# Fitting a minibinder to a helical surface of a sigma factor

The surface covered by this binder is built from helices, with lysines and arginines set among exposed hydrophobic side chains. It belongs to an RNA polymerase sigma-70 factor of expansion family 1, from Echinicola.

Target sequence: MREIETRLLEQIKKGNEMAFVEVYDKYWKQLFNSGYKRFQKKEIVEGLVQEVFVEMWQKRASLMVHTSLGAYLFTALKYKVINQMKSQMVKEKYVAFVTSRKSNFGSEVEEKIFYKELDEAYKQEIANLPSQAKRVYELKNTEGLSYVEISQEMGISVSTVEKHMIKALKILRQNLRNYCV

Starting binder, 70 residues: MDVEDMTPLELAEAVLEKARETGNEEMINDAEWMIDALEMGFSWARVLSYFPEYTEQDLKDFARTGKLSR

Predicted structure:
């Protein structure tokens, strides 16, 4: 088993696409099931699994796997899923905040004004994000692109896309805290 | 340290240590997920919501004995 995976890795490092396909076929279902167990968003998890394999292929020349190819792949997927959970948490807090504020209004007119102001503040804070963080956030949340698709669109690494998303979420949390419960 | 006095991160680390001692690969993986999520700023309640198969008591029992309570 270990010797077979070592040979596949050596072939992948040399650019052998068939060896890469063999690794993909062996692991993609297990990776999907692992991620989906913790984050039940099928299409998102499918995209994250794809990103793991794209990154492995892109970084193949410097890839160091000492213990297990599976452990490497599952660890990479884990971090992508946790980052995705963080993005979802920001959305859920926004929705929960809007929902919880309904009972605080004395009139329907005041409620409409509040939600318009909150929506405008949210859009303004997105517009004020640093340019690359803003672009990553918009591509993910408005256009629904995976991190791999964003990486391709912007000509930057998936790792850099992840860093920009984390930055965007941090800024949004800080600057919208006046609207949070 | 008594598991009842541990912070969530301390408990997750104790679970990981016990899982490594007993060769429990699934629990090693789950504890590493919990630790990484906690270090990324998730509350303990939120972390546990992603692991519905465990109660906090299950994790304390595992940290003490290497076995999940039944």
């Amino acid at each position: 088993m270990r010797e077979i995976e070592t040979r596949l890795l050596e072939q992948i490092k040399k650019g052998n696409e068939m060896a890469f396909v063999e690794v993909y076929d062996k692991y993609w279902k297990q990776l999907f099931n692992s991620g989906y167990k913790r984050f039940q968003k099928k299409e998102i998890v499918e995209g994250l699994v794809q990103e793991v394999f794209v990154e492995m292929w892109q970084k193949r020349a410097s890839l160091m796997v000492h213990t297990s190819l599976g452990a490497y792949l599952f660890t990479a997927l884990k971090y992508k899923v946790i980052n995705q959970m963080k993005s979802q948490m920001v959305k859920e807090k926004y929705v929960a905040f809007v929902t919880s504020r309904k009972s605080n209004f004395g009139s329907e007119v005041e409620e409409k004004i509040f939600y318009k102001e909150l929506d405008e503040a949210y859009k303004q804070e997105i517009a004020n994000l640093p340019s690359q963080a803003k672009r990553v956030y918009e591509l993910k949340n408005t256009e629904g692109l995976s991190y791999v698709e964003i990486s391709q669109e912007m000509g930057i690494s998936v790792s850099t896309v992840e860093k920009h998303m984390i930055k965007a979420l941090k800024i949004l949390r800080q600057n919208l805290r006046n609207y949070c419960v | 340290m008594d598991v009842e006095d541990m912070t969530p991160l301390e408990l997750a680390e104790a679970v990981l240590e016990k899982a490594r001692e007993t060769g429990n690969e699934e629990m090693i993986n789950d504890a590493e997920w919990m630790i990484d999520a906690l270090e990324m700023g998730f509350s303990w309640a939120r972390v546990l919501s992603y692991f519905p198969e465990y109660t906090e008591q299950d994790l304390k029992d595992f940290a003490r004995t290497g076995k999940l309570s039944r």

None of these binders was made or tested; all structures and binding effects are predictions. Each round applies substitutions to the incumbent, the best design so far. Substituted residues always belong to the binder, and their contact partners to the target.

## Round 1: Glu32Asp/Phe42Tyr

Glu32, in binder helix 2, grazes target Lys78, while the loop residue Phe42 rests against Met85, Lys86 and Met89. The pair gives a large predicted loss. No reliable complex emerges; the added hydroxyl may suit this largely nonpolar patch poorly.

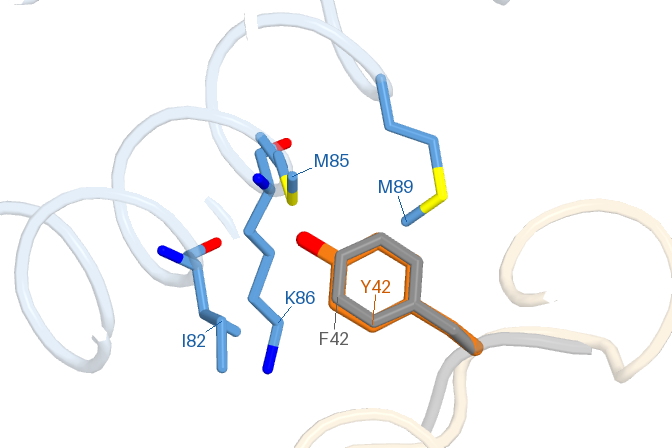
Phe42Tyr, with the old side chain gray, the new one orange, and target Ile82, Met85, Lys86 and Met89 blue. Here and below, any dashes link polar atoms that lie close in one sampled model; a bond that most other predictions lack is treated as absent in the text.

## Round 2: Glu26Ile/Pro52Ala

Glu26, in helix 2, forms a salt bridge with target Lys37, and the loop residue Pro52 brushes Arg38. Replacing them is expected to reduce affinity. The binder's placement becomes uncertain, perhaps through a lost charge pair or a looser loop.

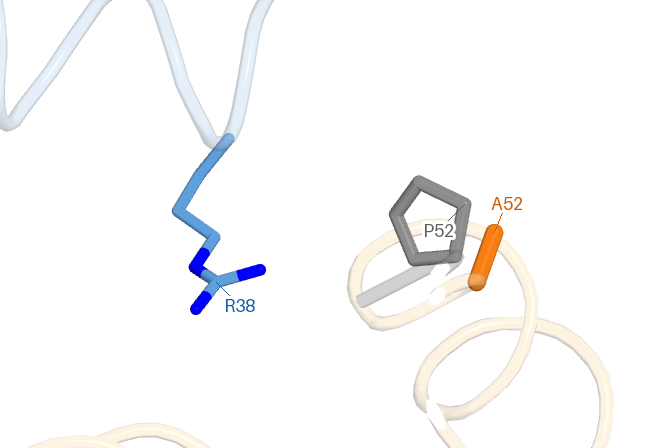
Pro52Ala beside target Arg38.

## Round 3: Trp33Tyr/Tyr50Trp

Trp33, in helix 2, lies against target Arg38, Lys78, Val81 and Ile82. Tyr50, in helix 3, touches Met85 and makes a backbone hydrogen bond with Arg38. The exchange is computed to be unfavorable. Without a dependable structure, a mismatch in ring size is only a guess.

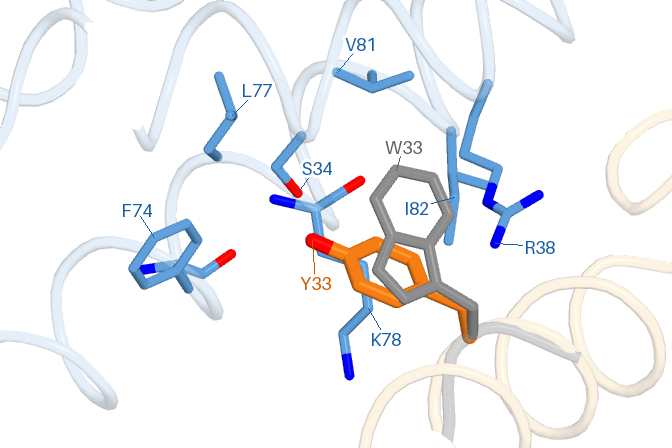
Trp33Tyr among target Arg38, Lys78, Val81 and Ile82.

## Round 4: Tyr50Met/Glu53Gln

Tyr50 meets target Arg38 and Met85, and the loop residue Glu53 forms salt bridges with Lys37 and Arg38. A predicted loss follows. The binding geometry is unresolved, and removing either the ring or the charge could be responsible.

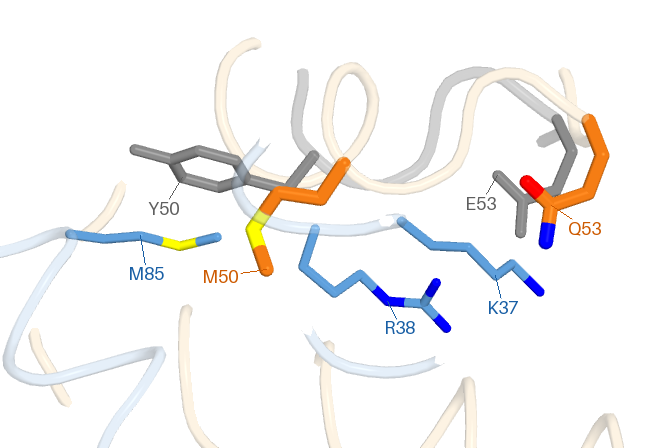
Tyr50Met/Glu53Gln near target Lys37, Arg38 and Met85.

## Round 5: Phe42Tyr/Phe51Ile

Both phenylalanines occupy loops, Phe42 over target Met85, Lys86 and Met89, and Phe51 against Arg38. These substitutions are expected to reduce affinity sharply. No clear binding mode remains. Tyr42, shared with round 1, is suspect but never appears alone.

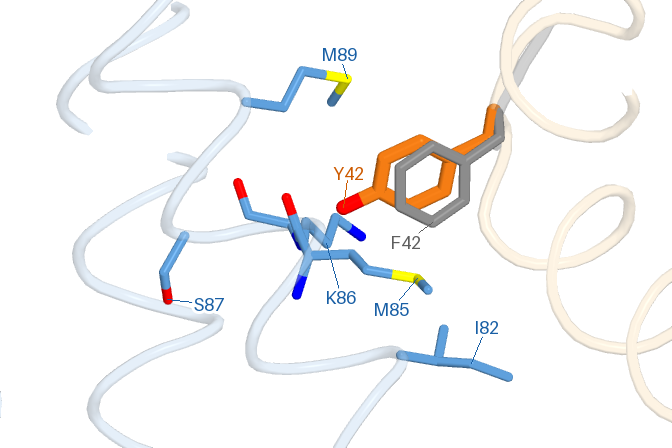
Phe42Tyr near target Met85, Lys86 and Met89.

## Round 6: Asp36Glu/Tyr50Trp

Asp36, in helix 2, pairs with target Lys78 and touches Tyr79; Tyr50 adjoins Arg38 and Met85. Enlarging both is computed to be strongly unfavorable. The complex cannot be modelled reliably, but preserving charge and aromaticity apparently does not ensure a fit.

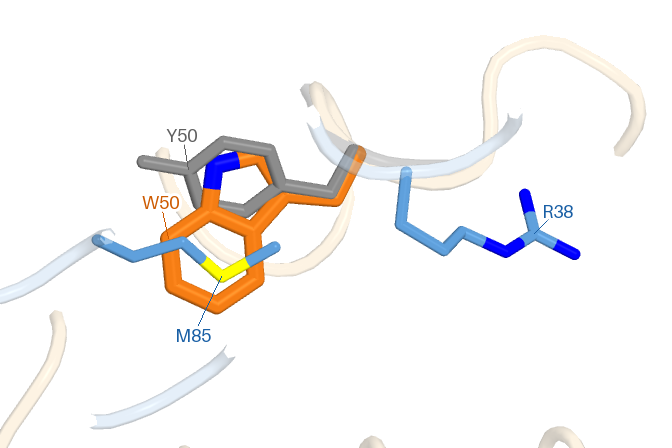
Tyr50Trp beside target Arg38 and Met85.

## Round 7: Glu26Ala/Tyr50Ser

Small residues replace the acid paired with target Lys37 and the ring lying on Met85. The predicted loss is large. The binder finds no definite position, plausibly because neither short side chain can supply the original interaction.

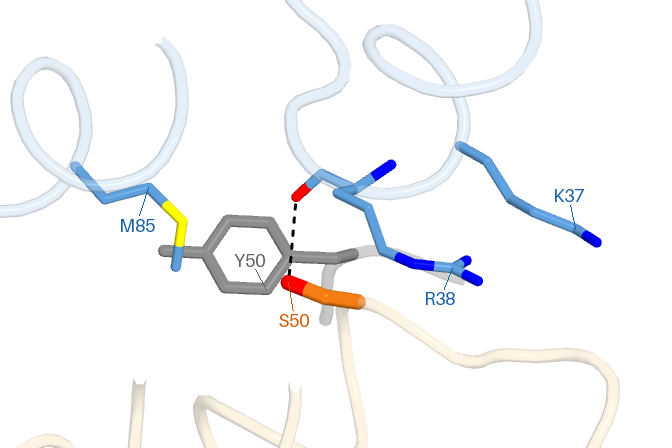
Tyr50Ser with target Lys37, Arg38 and Met85.

## Round 8: Asp36Trp/Met40Gln

Asp36 contacts target Lys78 and Tyr79. Met40, a helical turn away, touches Ile82 and makes a backbone hydrogen bond with Lys86. This combination is expected to reduce affinity, so the starting design is still the incumbent. The new contacts are uncertain, though tryptophan cannot reproduce a salt bridge.

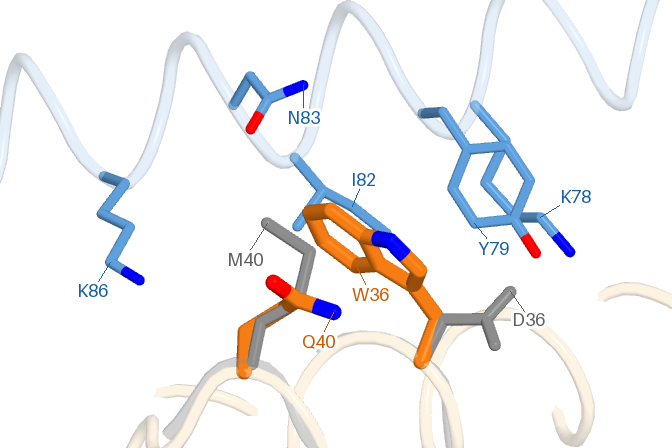
Asp36Trp/Met40Gln near target Lys78, Tyr79, Ile82 and Lys86.

## Round 9: Glu32Gln/Ala37Leu

In helix 2, Glu32 and Ala37 only just reach target Lys78 and Ile82, respectively. The result is a large predicted gain, and the variant becomes the incumbent. Gln32 remains marginal, whereas Leu37 settles against Ile82. Added hydrophobic packing is the likely reason, although neutralizing position 32 may contribute.

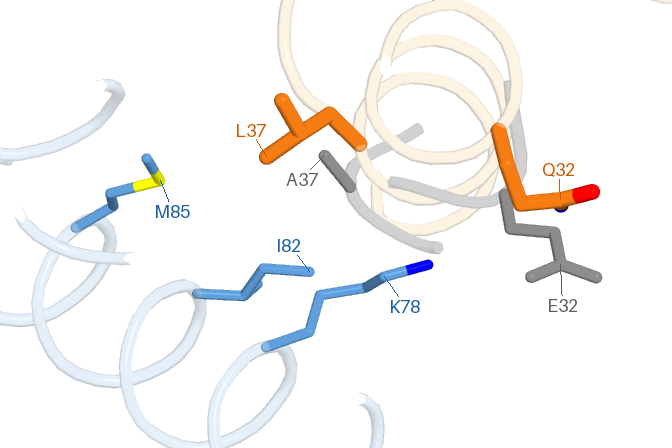
Glu32Gln/Ala37Leu with target Lys78, Ile82 and Met85.

## Round 10: Tyr50His/Glu53Ala

Tyr50 contacts target Arg38 and Met85, while Glu53 pairs with Lys37 and Arg38. The change is computed to be strongly unfavorable. His50 still touches Met85 and hydrogen-bonds to the Arg38 backbone, but Ala53 holds no lasting contact. The missing salt bridges probably matter, as may the smaller ring.

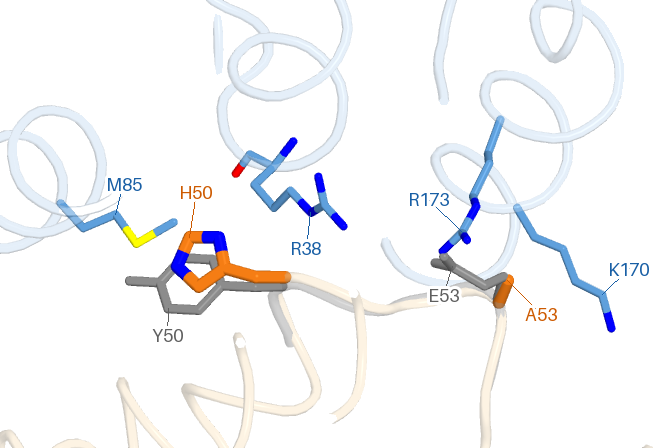
Tyr50His/Glu53Ala with target Arg38, Met85, Lys170 and Arg173.

## Round 11: Tyr50Asp/Phe51Glu

Acids replace the rings that lie on target Met85 and Arg38. A large predicted loss results, with no trustworthy bound structure. Even beside an arginine, negative charge seems unable to stand in for aromatic packing.

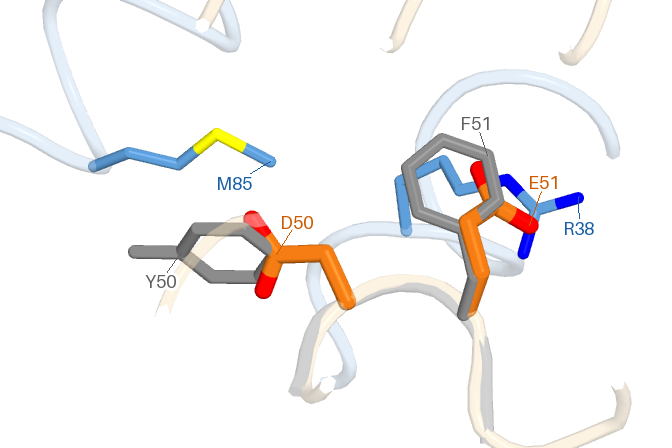
Tyr50Asp/Phe51Glu beside target Arg38 and Met85.

## Round 12: Glu39Arg/Phe51Ile

Glu39, in helix 2, has no steady partner, and Phe51 leans on target Arg38. The pair is expected to reduce affinity greatly. Arg39 stays unengaged, and Ile51 hardly reaches Arg38. Binder Glu53 loses its bridge to Arg38, although binder Asp30 gains one to Lys37. A weaker hold on Arg38 is a plausible cause, but the charge reversal may also cost.

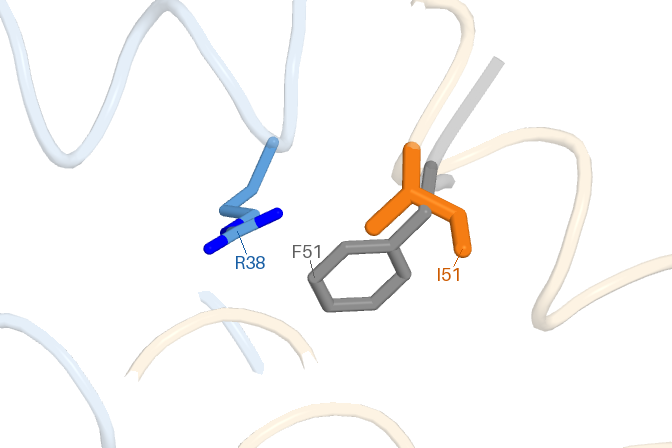
Phe51Ile beside target Arg38.

## Round 13: Gln32Asp/Phe42Val

Gln32 skims target Lys78, and Phe42 now spans Ile82, Met85, Lys86 and Met89. Predicted affinity is essentially unchanged, and the incumbent stays. Asp32 remains peripheral, while Val42 keeps only Met89. New contacts may compensate: binder Asp36 and Glu39 pair with target Lys140, and binder Met40 reaches Asn141.

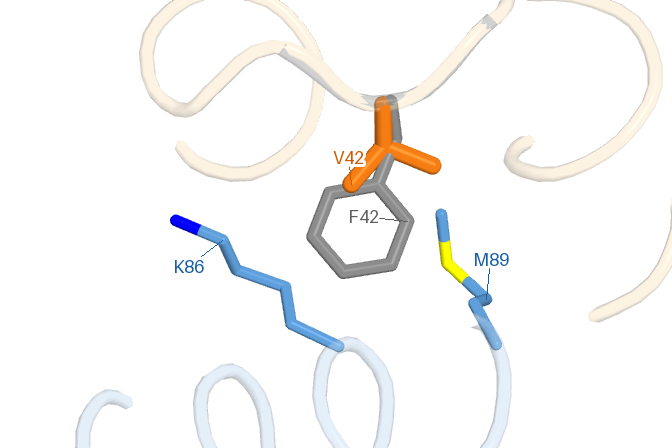
Phe42Val near target Lys86 and Met89.

## Round 14: Val15Leu/Arg46Lys

Val15, in helix 1, makes no steady target contact. Arg46, in helix 3, lies on Met89 and pairs with Glu92. The substitutions are expected to enhance affinity, and both are carried forward. Lys46 keeps the same partners and Leu15 gains none, so the contacts do not explain the result.

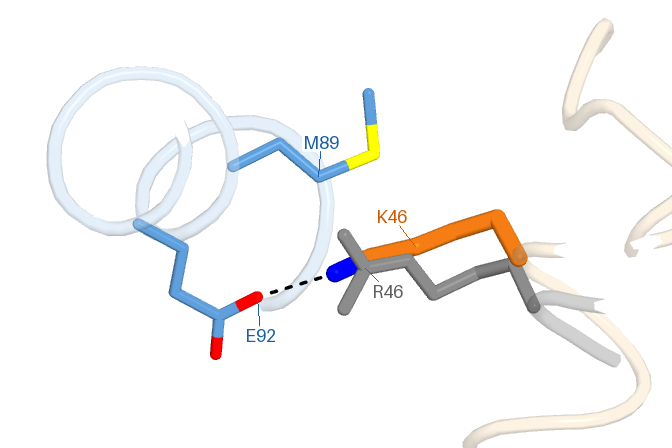
Arg46Lys beside target Met89 and Glu92.

## Round 15: Phe42Met/Lys46Leu

Phe42 covers target Ile82, Met85, Lys86 and Met89, while Lys46 meets Met89 and Glu92. Here the predicted loss is large. Met42 retains only the methionines, and Leu46 only Met89. Lost packing and the broken Glu92 bridge probably outweigh new contacts from binder Trp33 to Met85 and binder Glu53 to Lys37.

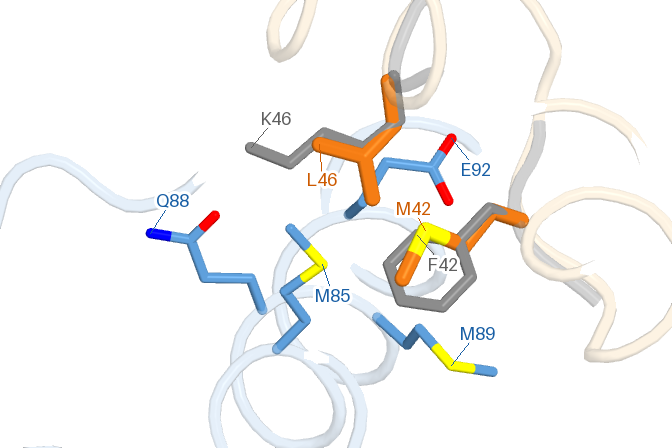
Phe42Met/Lys46Leu with target Met85, Gln88, Met89 and Glu92.

## Round 16: Leu37Val/Lys46Arg

Leu37 sits on target Ile82, and Lys46 engages Met89 and Glu92. The pair is computed to be roughly neutral and is not retained. Both new residues preserve these contacts, and binder Glu53 adds a bridge to Lys37. Similar chemistry may suffice, though opposing effects could cancel.

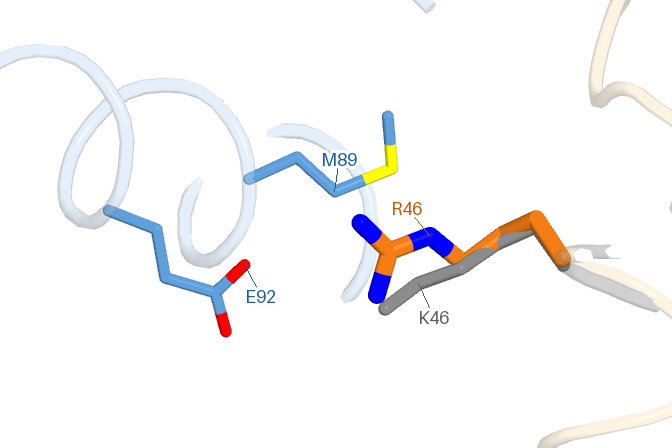
Lys46Arg beside target Met89 and Glu92.

## Round 17: Asn29Asp/Met40Phe

In helix 2, Asn29 lacks a steady partner, while Met40 touches target Ile82 and Lys86. The change is computed to be favorable, giving a new incumbent. Asp29 remains unpaired. Phe40 gives up Lys86 but keeps Ile82 and adds Tyr79, Lys140 and Asn141. The ring's broader coverage probably helps, though its effect is not isolated.

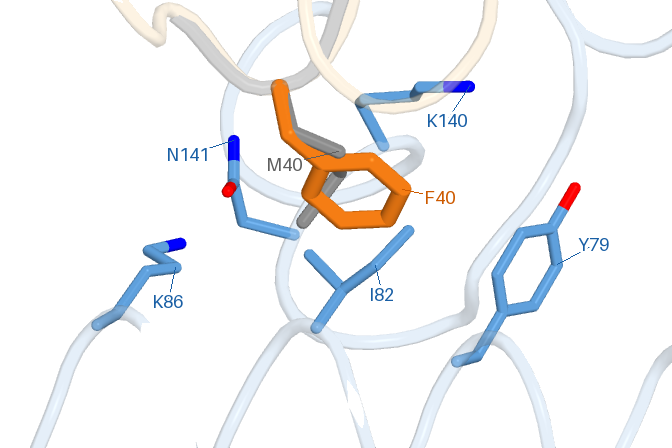
Met40Phe among target Tyr79, Ile82, Lys86, Lys140 and Asn141.

## Val15Leu/Asn29Asp/Glu32Gln/Ala37Leu/Met40Phe/Arg46Lys

The best design combines rounds 9, 14 and 17, for a large predicted gain over the start.

Final sequence: MDVEDMTPLELAEALLEKARETGNEEMIDDAQWMIDLLEFGFSWAKVLSYFPEYTEQDLKDFARTGKLSR

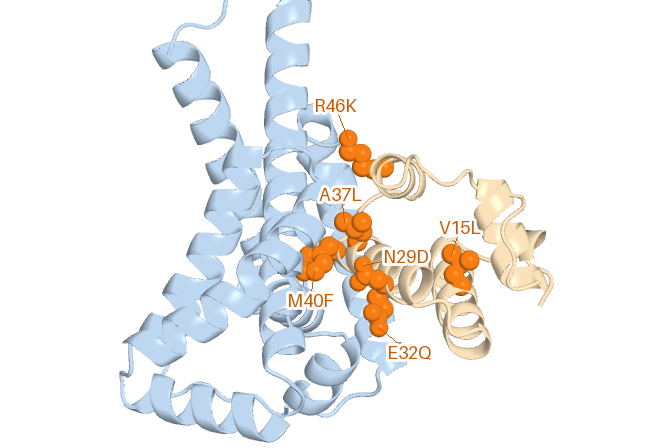
The final complex, with the target pale blue, the binder pale orange and side chains changed from the start as orange spheres.

## What the target asks of a binder

The predictions favor a hydrophobic center on binder helix 2: Trp33 against target Arg38, Lys78 and Val81, leucine or perhaps valine at 37 against Ile82, and Phe40 extending toward Tyr79 and Lys140. Binder Phe42, Tyr50 and Phe51 continue the packing over target Met89, Met85 and Arg38.

Around this center they favor complementary charges. Binder Glu26 pairs with target Lys37, Asp30 and Glu53 with Arg38, Asp36 with Lys78, and Glu39 with Lys140. Lysine or arginine at binder position 46 meets target Glu92.

Because substitutions came in pairs, warnings about single positions are tentative. The predictions argue against removing these charges, replacing Trp33, Tyr50 or Phe51, or putting tyrosine at 42, although valine there is tolerated in a variant that gains contacts elsewhere.